The surface this nanobody covers on its target, an 8-oxo-dGTP diphosphatase from Bacillota, is made of several strands, part of a helix and the loops nearby. It mixes aromatic and aliphatic side chains with charged ones. Every structure and binding effect described here is computed, and none has been measured.

Target sequence: MAAVEQAVFTTLCMVSDQAGRILVQERIGTAWDGLAFPGGHVESGESFVESVIREVWEETGYQIKTPSLCGIKQFSMENGGRYVILLFKSDRFEGHLQSSPEGRVFWLKRSRIKEYPLARDLDLMLELFESEDKSEFYYAPDGSCRLL

Starting nanobody: EVQLVESGGGLVQPGGSLRLSCAASGFDIEDYFVSWVRQAPGKGLEWIGRILGSYSPLYNPSLKSLVTISRDNSKNTLYLQMNSLRAEDTATYYCAKDKPYDPGIDDELLWLAYWGQGTTVTVSS

Predicted starting complex, target first:
């Protein structure tokens, strides 16, 4: 008999260009101050791919093409549900960059990212975005965590 | 039972170097985020950086040129190497282990549930 779990699904997307830059969002006055990637909650009835395309457009003005799923971050919420973050990447996009109420967006050389404060776990999630050897950033209920 | 014991503090001249140790018991430091934090006299807590497993440490950008975090898993011990110390680096230095994840927590310091007693570093001319 298979167990049924409640879950929250979200997305994050690393958008890159041909010059070794990644698109980052500087979040201020939020729970996760620091550099982050665009993303957000998956809406009811929405596919995961449609969700990440919509979130990137809403937050940056870019319409990304062919986003590729590259990993998952997941943890248990205190209420017993599971929080799932689907990690996408894309190097194809159209449109004009514009910031959103969530924060200023800009291109940053990938090599300079640690010169900035980073949103929680972004440094570890970069391993998933940039490596084919790992699929998951997993928090166990006891707070231990690892890349798998 | 989780315990963290810092050591290696003391008096050092400006420009000097010091290595602090954090001996952990009751958990394997490889499996959890473990942080260094400091508190200067009369000031609030300042997060220095953290490490998980064999992955590169993450540092507070304002302190990254001063410090290096490393570990020795065979001794279950975390280290903080500090260089080019200044009077403003005078503080009590703590290591701390994360508490179970809570998505409502939005500050690196709020994740820290198990703290050592601290070791005091005084940088004095």
């Amino acid at each position: 008999m298979a167990a049924v779990e409640q879950a929250v699904f979200t997305t994050l997307c690393m958008v890159s260009d041909q010059a070794g830059r990644i698109l980052v969002q500087e979040r201020i006055g939020t729970a996760w101050d620091g550099l982050a990637f665009p993303g957000g909650h998956v809406e009811s009835g929405e596919s995961f791919v449609e969700s990440v395309i919509r979130e990137v457009w809403e937050e940056t003005g870019y319409q990304i093409k062919t986003p590729s799923l590259c990993g998952i971050k997941q943890f248990s919420m205190e209420n017993g549900g599971r929080y799932v973050i689907l990690l996408f990447k894309s190097d194809r996009f159209e449109g004009h960059l514009q910031s959103s109420p969530e924060g200023r967006v800009f291109w940053l050389k990938r090599s300079r990212i640690k010169e900035y404060p980073l949103a929680r776990d972004l440094d570890l999630m970069l391993e998933l975005f940039e490596s084919e050897d790992k699929s998951e950033f997993y928090y166990a209920p006891d707070g231990s965590c690892r890349l798998l | 039972e989780v315990q963290l014991v810092e050591s290696g503090g003391g008096l050092v001249q400006p420009g000097g170097s010091l290595r602090l140790s954090c001996a952990a018991s009751g958990f394997d430091i490889e499996d959890y985020f473990v942080s260094w934090v400091r508190q200067a006299p009369g000031k609030g807590l300042e997060w220095i950086g953290r490490i998980l497993g064999s992955y590169s440490p993450l540092y507070n950008p304002s302190l990254k040129s001063l410090v290096t975090i490393s570990r020795d898993n065979s001794k279950n011990t975390l280290y903080l190497q500090m260089n080019s110390l200044r009077a403003e680096d005078t503080a009590t230095y703590y290591c701390a282990k994360d508490k179970p994840y809570d998505p409502g927590i939005d500050d690196e310091l709020l994740w820290l549930a198990y703290w050592g007693q601290g070791t005091t570093v005084t940088v004095s001319s």

Residues are numbered sequentially along each chain, without an antibody numbering scheme. In the starting model, binder Asp31 in CDR1 makes a backbone hydrogen bond with target Cys145. Binder Phe33 and the CDR2 residues Leu52 and Tyr55 gather around target Leu124. Two salt bridges cross the interface, from binder Arg50 to target Asp123 and from binder Asp98, in CDR3, to target Arg120. Each mutant is made from the baseline, meaning the best design so far, and compared with it.

Suppose your budget covers only mutants that improve binding. Does Y55G/S56L qualify?

Prediction: It doesn't; binding goes down. In CDR2, Tyr55 rests against target Leu124 and Leu147, while binder Ser56 only grazes the target. The mutant cannot be placed reliably. Glycine removes a ring from a hydrophobic patch, a plausible cost, although the new leucine may share the blame. The starting design remains the baseline.

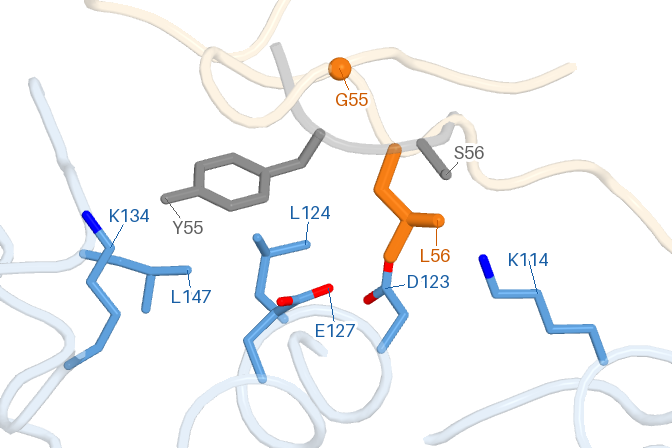
Y55G/S56L is shown near target Asp123, Leu124 and Leu147, with old side chains gray, new ones orange and target residues blue. Only one of the repeated predictions is pictured each time, with dashes for its possible hydrogen bonds; only those that persist from model to model count as bonds in the text.

Say we engineer G104R into the binder. Gain, loss, or no real change in binding?

Prediction: Gain. Gly104 in CDR3 has no steady contact, whereas arginine hydrogen-bonds to target Thr10 and the backbones of Thr11 and Gly39, and lies against Leu12. Its reach and multiple hydrogen-bond donors probably help. The pose also shifts, giving binder Trp47, Arg50 and Leu58 new contacts with target Arg120. G104R is carried forward.

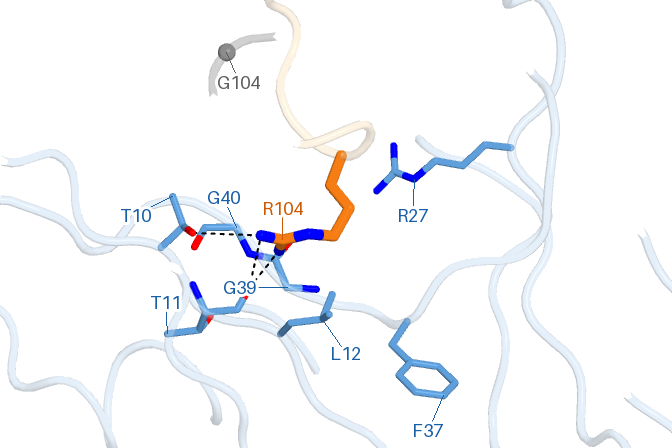
G104R is shown in the new pose with target Thr10, Thr11, Leu12 and Gly39.

What is the net effect on binding when the baseline acquires D31I/Y32N/Y101F/R104Y?

Prediction: A net loss. In the baseline, binder Asp31 pairs with the backbone of target Cys145, binder Tyr32 hydrogen-bonds to target Asp142, and binder Tyr101 to target Arg120. The mutant removes both tyrosine hydroxyls along with the new arginine, and its pose is uncertain. Lost hydrogen bonds are a likely cause, but no single substitution can be blamed. None is kept.

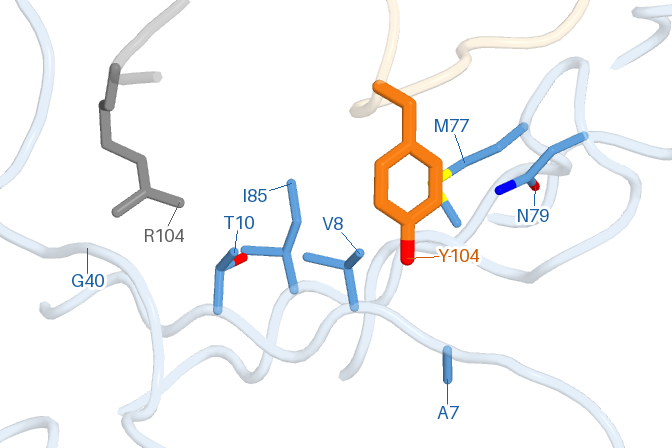
R104Y is overlaid on the earlier pose near target Thr10, Gly40 and Met77.

Your supervisor asks you to check F33G/K97S/D98G/R104Y. Is it a better binder than the baseline?

Prediction: No, it's a far poorer binder. Binder Phe33 sits among target Leu124, Phe137, Tyr139 and Cys145, where glycine would probably leave a cavity. The binder also gives up the Asp98 salt bridge and the Arg104 side chain, while its Lys97 has little contact to lose. No trustworthy pose emerges, the effects cannot be separated, and the baseline stands.

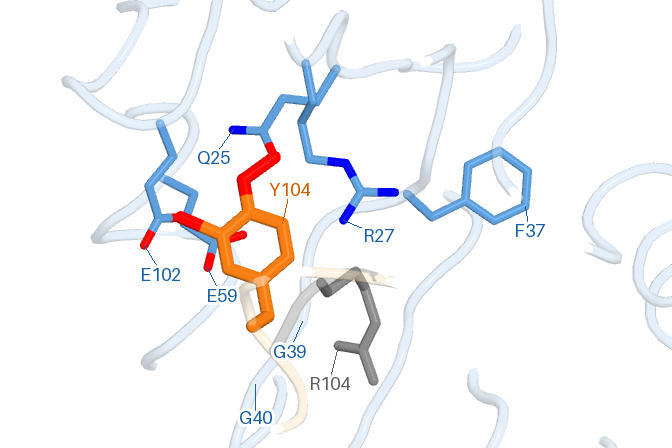
R104Y is shown with target Arg27, Phe37, Gly39 and Glu59.

If only improvements get funded, does R50H/R104I qualify?

Prediction: It doesn't; binding drops sharply. Arg50 in CDR2 forms a salt bridge with target Asp123 and a hydrogen bond to the backbone of target Arg120. Histidine is shorter and mostly neutral, and isoleucine cannot supply the side-chain hydrogen bonds of binder Arg104. Either could explain why the mutant finds no convincing pose. Both arginines stay.

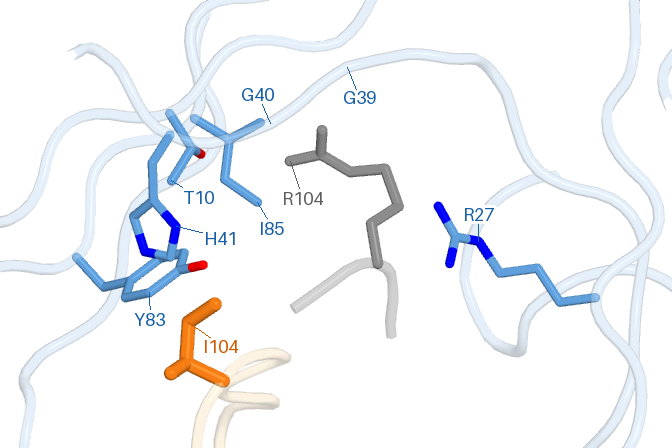
R104I is overlaid on the earlier pose near target Thr10, Gly39 and His41.

Say we introduce Y101Q alone. Gain, loss, or no real change?

Prediction: Loss. Tyr101 in CDR3 lies against target Arg120 and hydrogen-bonds to it, while its backbone bonds to target Lys73. Glutamine can form hydrogen bonds but lacks the broad ring that suits an arginine neighbor. That may be the problem, though the mutant's placement is too uncertain to tell. Tyr101 stays.

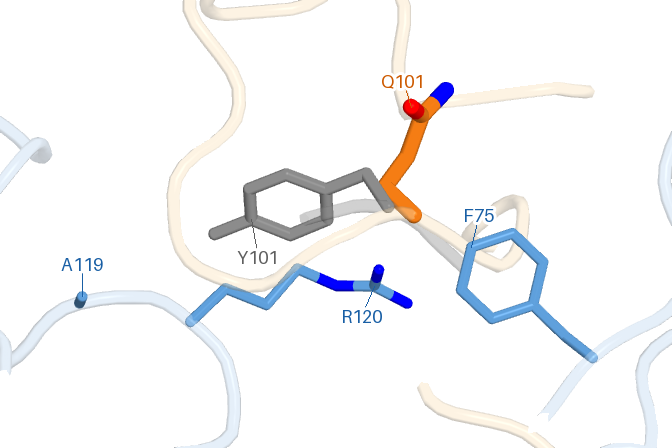
Y101Q is shown with target Phe75, Ala119 and Arg120.

What is the net effect of altering the baseline with D98R/D106E?

Prediction: A large net gain in binding. In CDR3, position 98 reverses charge and switches its salt bridge from target Arg120 to target Asp121. Binder Glu106 now pairs with Arg120, where the shorter aspartate has no steady partner. The pose shifts: binder Arg50 also reaches target Asp121, and binder Tyr101 meets target Phe75 and Tyr139, while a few earlier contacts disappear. Better charge matching is the likely explanation, with credit going to the pair. Both enter the baseline.

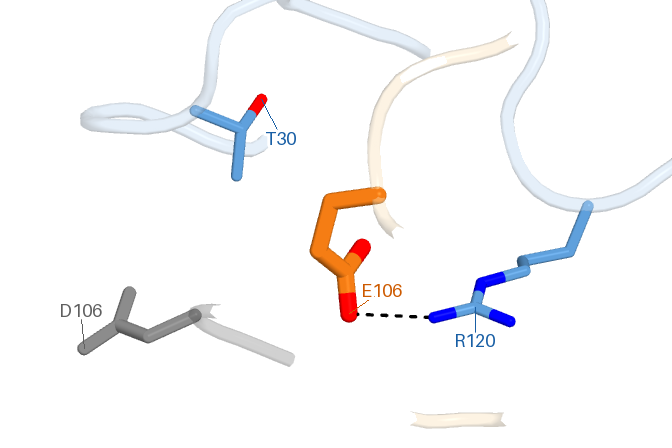
D106E is shown in the new pose with target Thr30 and Arg120.

A colleague wants a second opinion: is the Y32N/F33H version a better binder than the baseline?

Prediction: No, it's a much poorer binder. In CDR1, Asn32 touches target Ser144 but loses Gly143. Binder His33 hydrogen-bonds to target Tyr139 but gives up phenylalanine's contacts with target Asp121 and Leu124. Elsewhere, binder Arg98 comes close to the like-charged target Arg120, and binder Arg104 loses the salt bridge it now makes in the baseline with target Glu78. Poorer packing and charge pairing may both contribute. Neither substitution is kept.

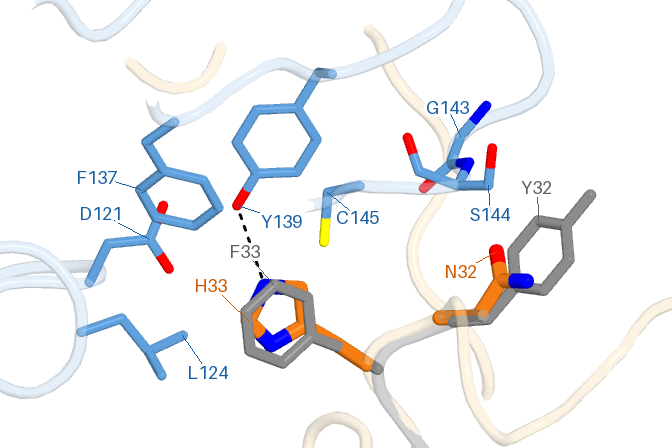
Y32N/F33H is shown with target Leu124, Tyr139, Ser144 and Cys145.

Does L58D earn a place in a budget reserved for better binders?

Prediction: It doesn't; binding falls steeply. Leu58 in CDR2 leans on target Asp123. An aspartate here would put two negative charges side by side and remove nonpolar surface, which probably explains why no dependable pose is found. Leu58 stays.

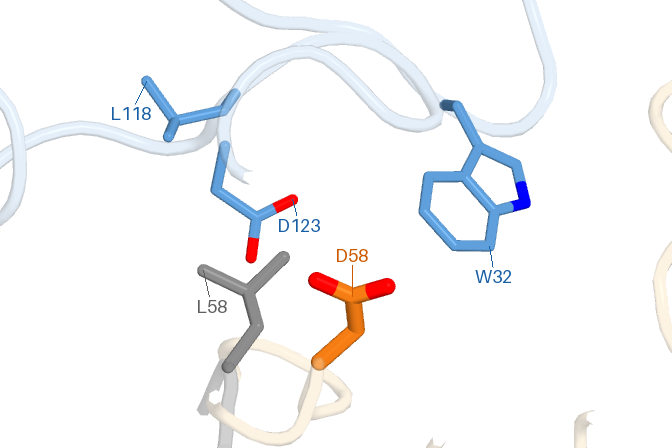
L58D is shown with target Trp32, Leu118 and Asp123.

Say we build D31Y/Y32F into CDR1. Gain, loss, or no real change?

Prediction: No real change. Binder Tyr31 keeps the backbone hydrogen bond with target Cys145 and adds contact with Arg146. Binder Phe32 still covers target Gly143 and Ser144 and extends to Asp142. The added contacts bring no clear predicted benefit, so the baseline is unchanged.

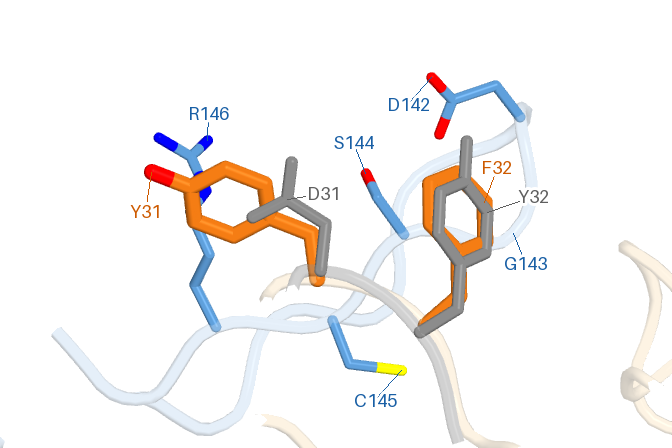
D31Y/Y32F is shown along the target segment from Asp142 to Arg146.

What does Y32N/S56D/Y101F/L109W do to binding overall?

Prediction: A large net loss. Binder Phe101 keeps the ring contacts but, lacking a hydroxyl, drops the hydrogen bond to target Arg120. Binder Asn32 bonds to the backbone of target Ser144 but again loses Gly143. The binder's Asp56 remains marginal and its Trp109 finds no steady partner. Although a few contacts appear elsewhere, binder Arg104 loses its salt bridge to target Glu78. Any of these losses may matter, and the mutant is set aside.

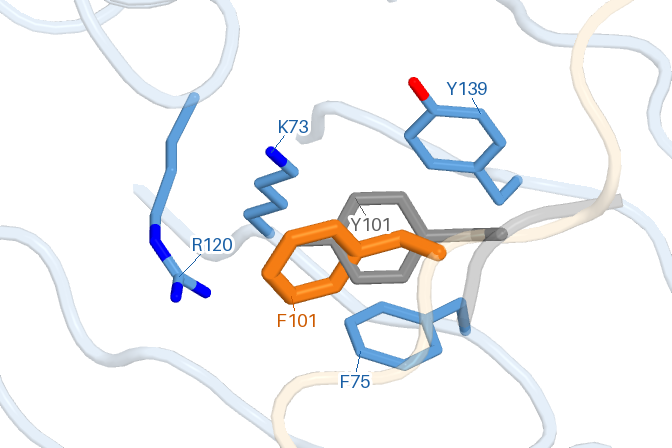
Y101F is shown with target Lys73, Phe75, Arg120 and Tyr139.

Your supervisor hands you Y55V. Does it bind better than the baseline?

Prediction: No, it's far poorer. Tyr55 in CDR2 spans target Leu124, Glu127 and Leu147, and with valine the binder has no well-defined position. Valine is hydrophobic but short. Together with the earlier glycine mutant, this suggests that the site needs the reach and area of a large side chain. Tyr55 stays.

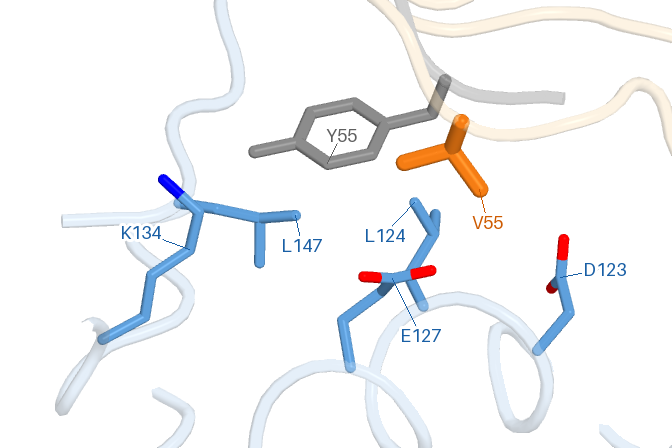
Y55V is shown with target Leu124, Glu127 and Leu147.

With money only for improved binding, does P103I qualify?

Prediction: It qualifies; binding goes up. Like proline, Ile103 in CDR3 touches target Phe75 and hydrogen-bonds through its backbone to target Arg120, but it also reaches target Tyr83. Binder Pro100 gains contact with target Pro141, and binder Glu108 with target Trp32. Fuller coverage of the aromatic surface probably helps, as may release from proline's backbone constraint. P103I joins the baseline.

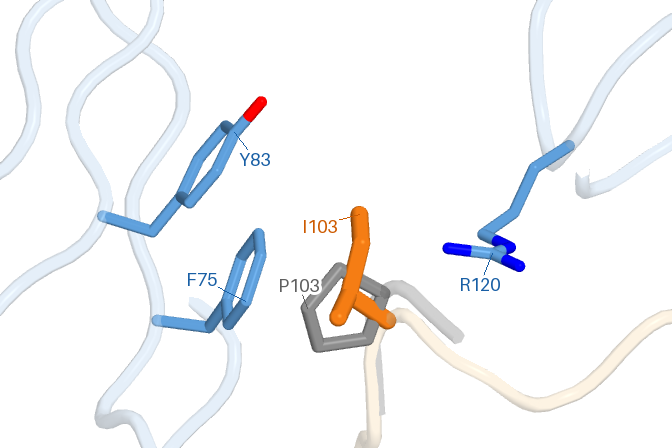
P103I is shown with target Phe75, Tyr83 and Arg120.

Say we engineer in F33H/L52E/E108I/W111L. Gain, loss, or no real change?

Prediction: A heavy loss. Binder Phe33 and Leu52 both cover target Cys145, and their replacements bring polarity and charge to a largely hydrophobic patch. In CDR3, Trp111 spans target Trp32, Arg120 and Tyr139, a stretch leucine is unlikely to match. E108I could relieve repulsion from target Asp121, but any benefit is hidden in a mutant that cannot be placed with confidence. The baseline holds.

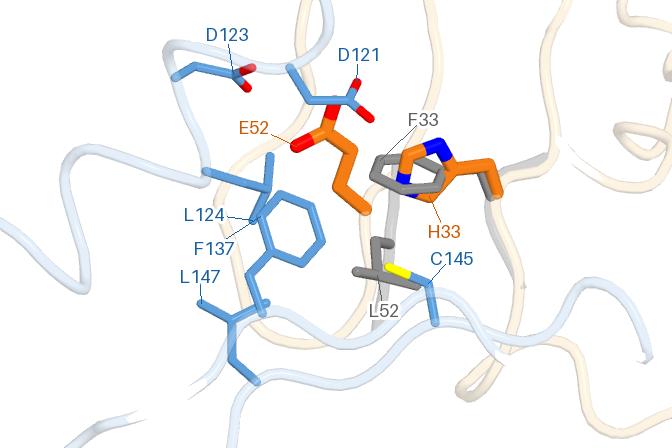
F33H/L52E is overlaid on the earlier pose near target Leu124, Phe137 and Cys145.

What is the net effect on binding of Y32F/D107S?

Prediction: No net effect. Binder Phe32 again adds contact with target Asp142, and position 107 in CDR3 only brushes target Trp32 with either side chain. Binder Ile103 loses its backbone hydrogen bond to target Arg120, so small changes may cancel. The pair is not adopted.

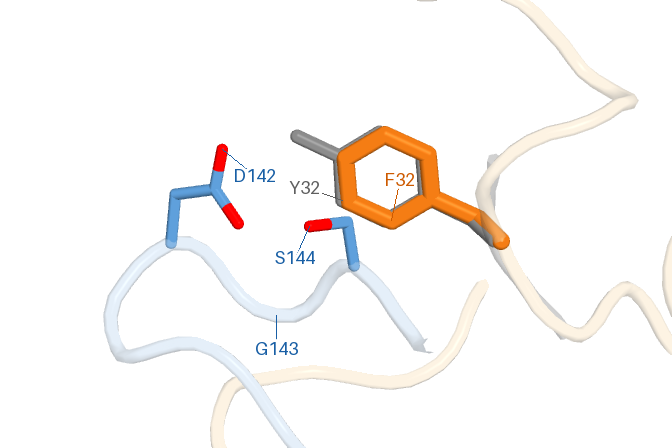
Y32F is shown with target Asp142, Gly143 and Ser144.

You are asked to check D31L/Y32H/D102G/E108L. Is it a better binder than the baseline?

Prediction: No, it's much poorer. Binder Leu31 keeps the backbone bond with target Cys145, and binder His32 adds a hydrogen bond to the backbone of target Gly143. In CDR3, Gly102 removes a negative charge near target Glu78 and pairs with the backbone of target Ser76, while binder Leu108 loses touch with target Trp32. The binder's Pro100 and Tyr101 also shed some packing. These mixed changes do not readily explain so large a predicted drop. Nothing is carried forward.

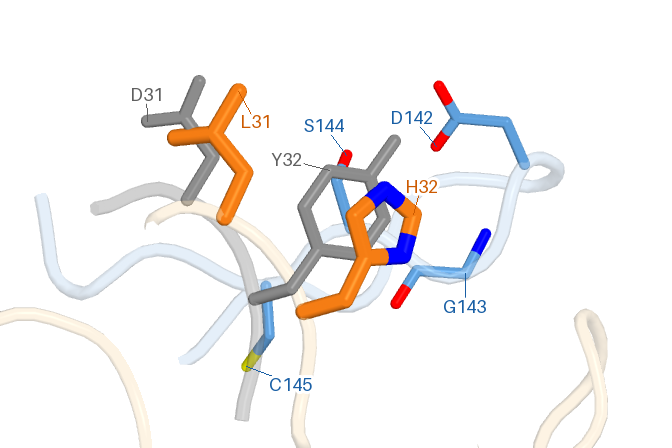
D31L/Y32H is shown along the target segment from Asp142 to Cys145.

On the same strict budget, does E30D/D31Y/Y32F/D107S qualify?

Prediction: It qualifies; binding goes up. Binder Asp30 just reaches target Cys145, where glutamate has no steady contact. Binder Tyr31 and Phe32 add contacts with target Arg146 and Asp142, respectively, and binder Ser107 stays peripheral. New hydrogen bonds link binder Arg98 to target Tyr139 and binder Tyr101 to target Lys73, while the binder's Phe33 and Pro100 lose some packing. D31Y/Y32F and Y32F/D107S are neutral in their earlier settings, but E30D is never tested alone, so the credit stays with the combination. All four are kept.

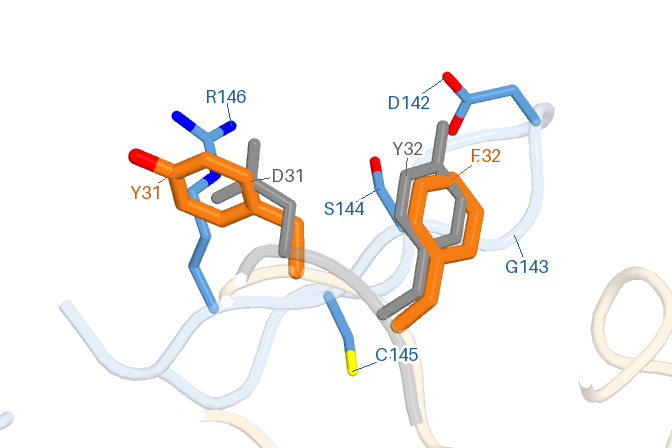
D31Y/Y32F is shown with target Asp142, Ser144, Cys145 and Arg146.

The best design overall carries E30D/D31Y/Y32F/D98R/P103I/G104R/D106E/D107S. Its interface is modelled with confidence, and it is predicted to bind far better than the starting nanobody.

Final sequence: EVQLVESGGGLVQPGGSLRLSCAASGFDIDYFFVSWVRQAPGKGLEWIGRILGSYSPLYNPSLKSLVTISRDNSKNTLYLQMNSLRAEDTATYYCAKRKPYDIRIESELLWLAYWGQGTTVTVSS

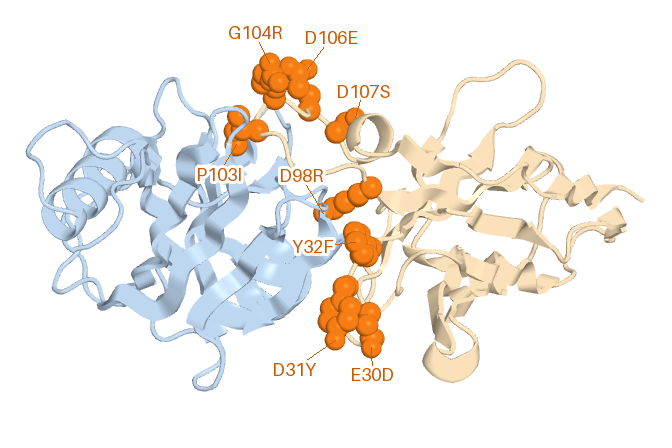
The whole final complex is shown with the target pale blue, the binder pale orange and side chains that differ from the start as orange spheres.

Against this target, the predictions favor large rings over the hydrophobic patch: binder Phe33 on target Leu124, Phe137 and Cys145, and binder Tyr55 on target Leu124 and Leu147. Beside them, binder position 31 holds a backbone hydrogen bond with several different side chains, and position 32 accepts tyrosine or phenylalanine. In CDR3, they favor Tyr101 and Ile103 against target Phe75 and Arg120, with binder Trp111 reaching target Trp32 and Tyr139. The evidence is most direct for binder positions 55, 58, 101, 103 and 104, each of which is changed alone.

The predictions also favor arginines facing the target's acids: binder Arg50 at target Asp121 and Asp123, binder Arg98 at target Asp121, and binder Arg104 at target Glu78. Binder Glu106 is favored together with Arg98, although in the final model it rests on target Ala31 and no longer forms its salt bridge. On the binder, they argue against shrinking Tyr55, swapping Tyr101 for glutamine and putting an acid at position 58. Less directly, because these come only in combinations, they also disfavor glycine or histidine at position 33 and asparagine or histidine at position 32.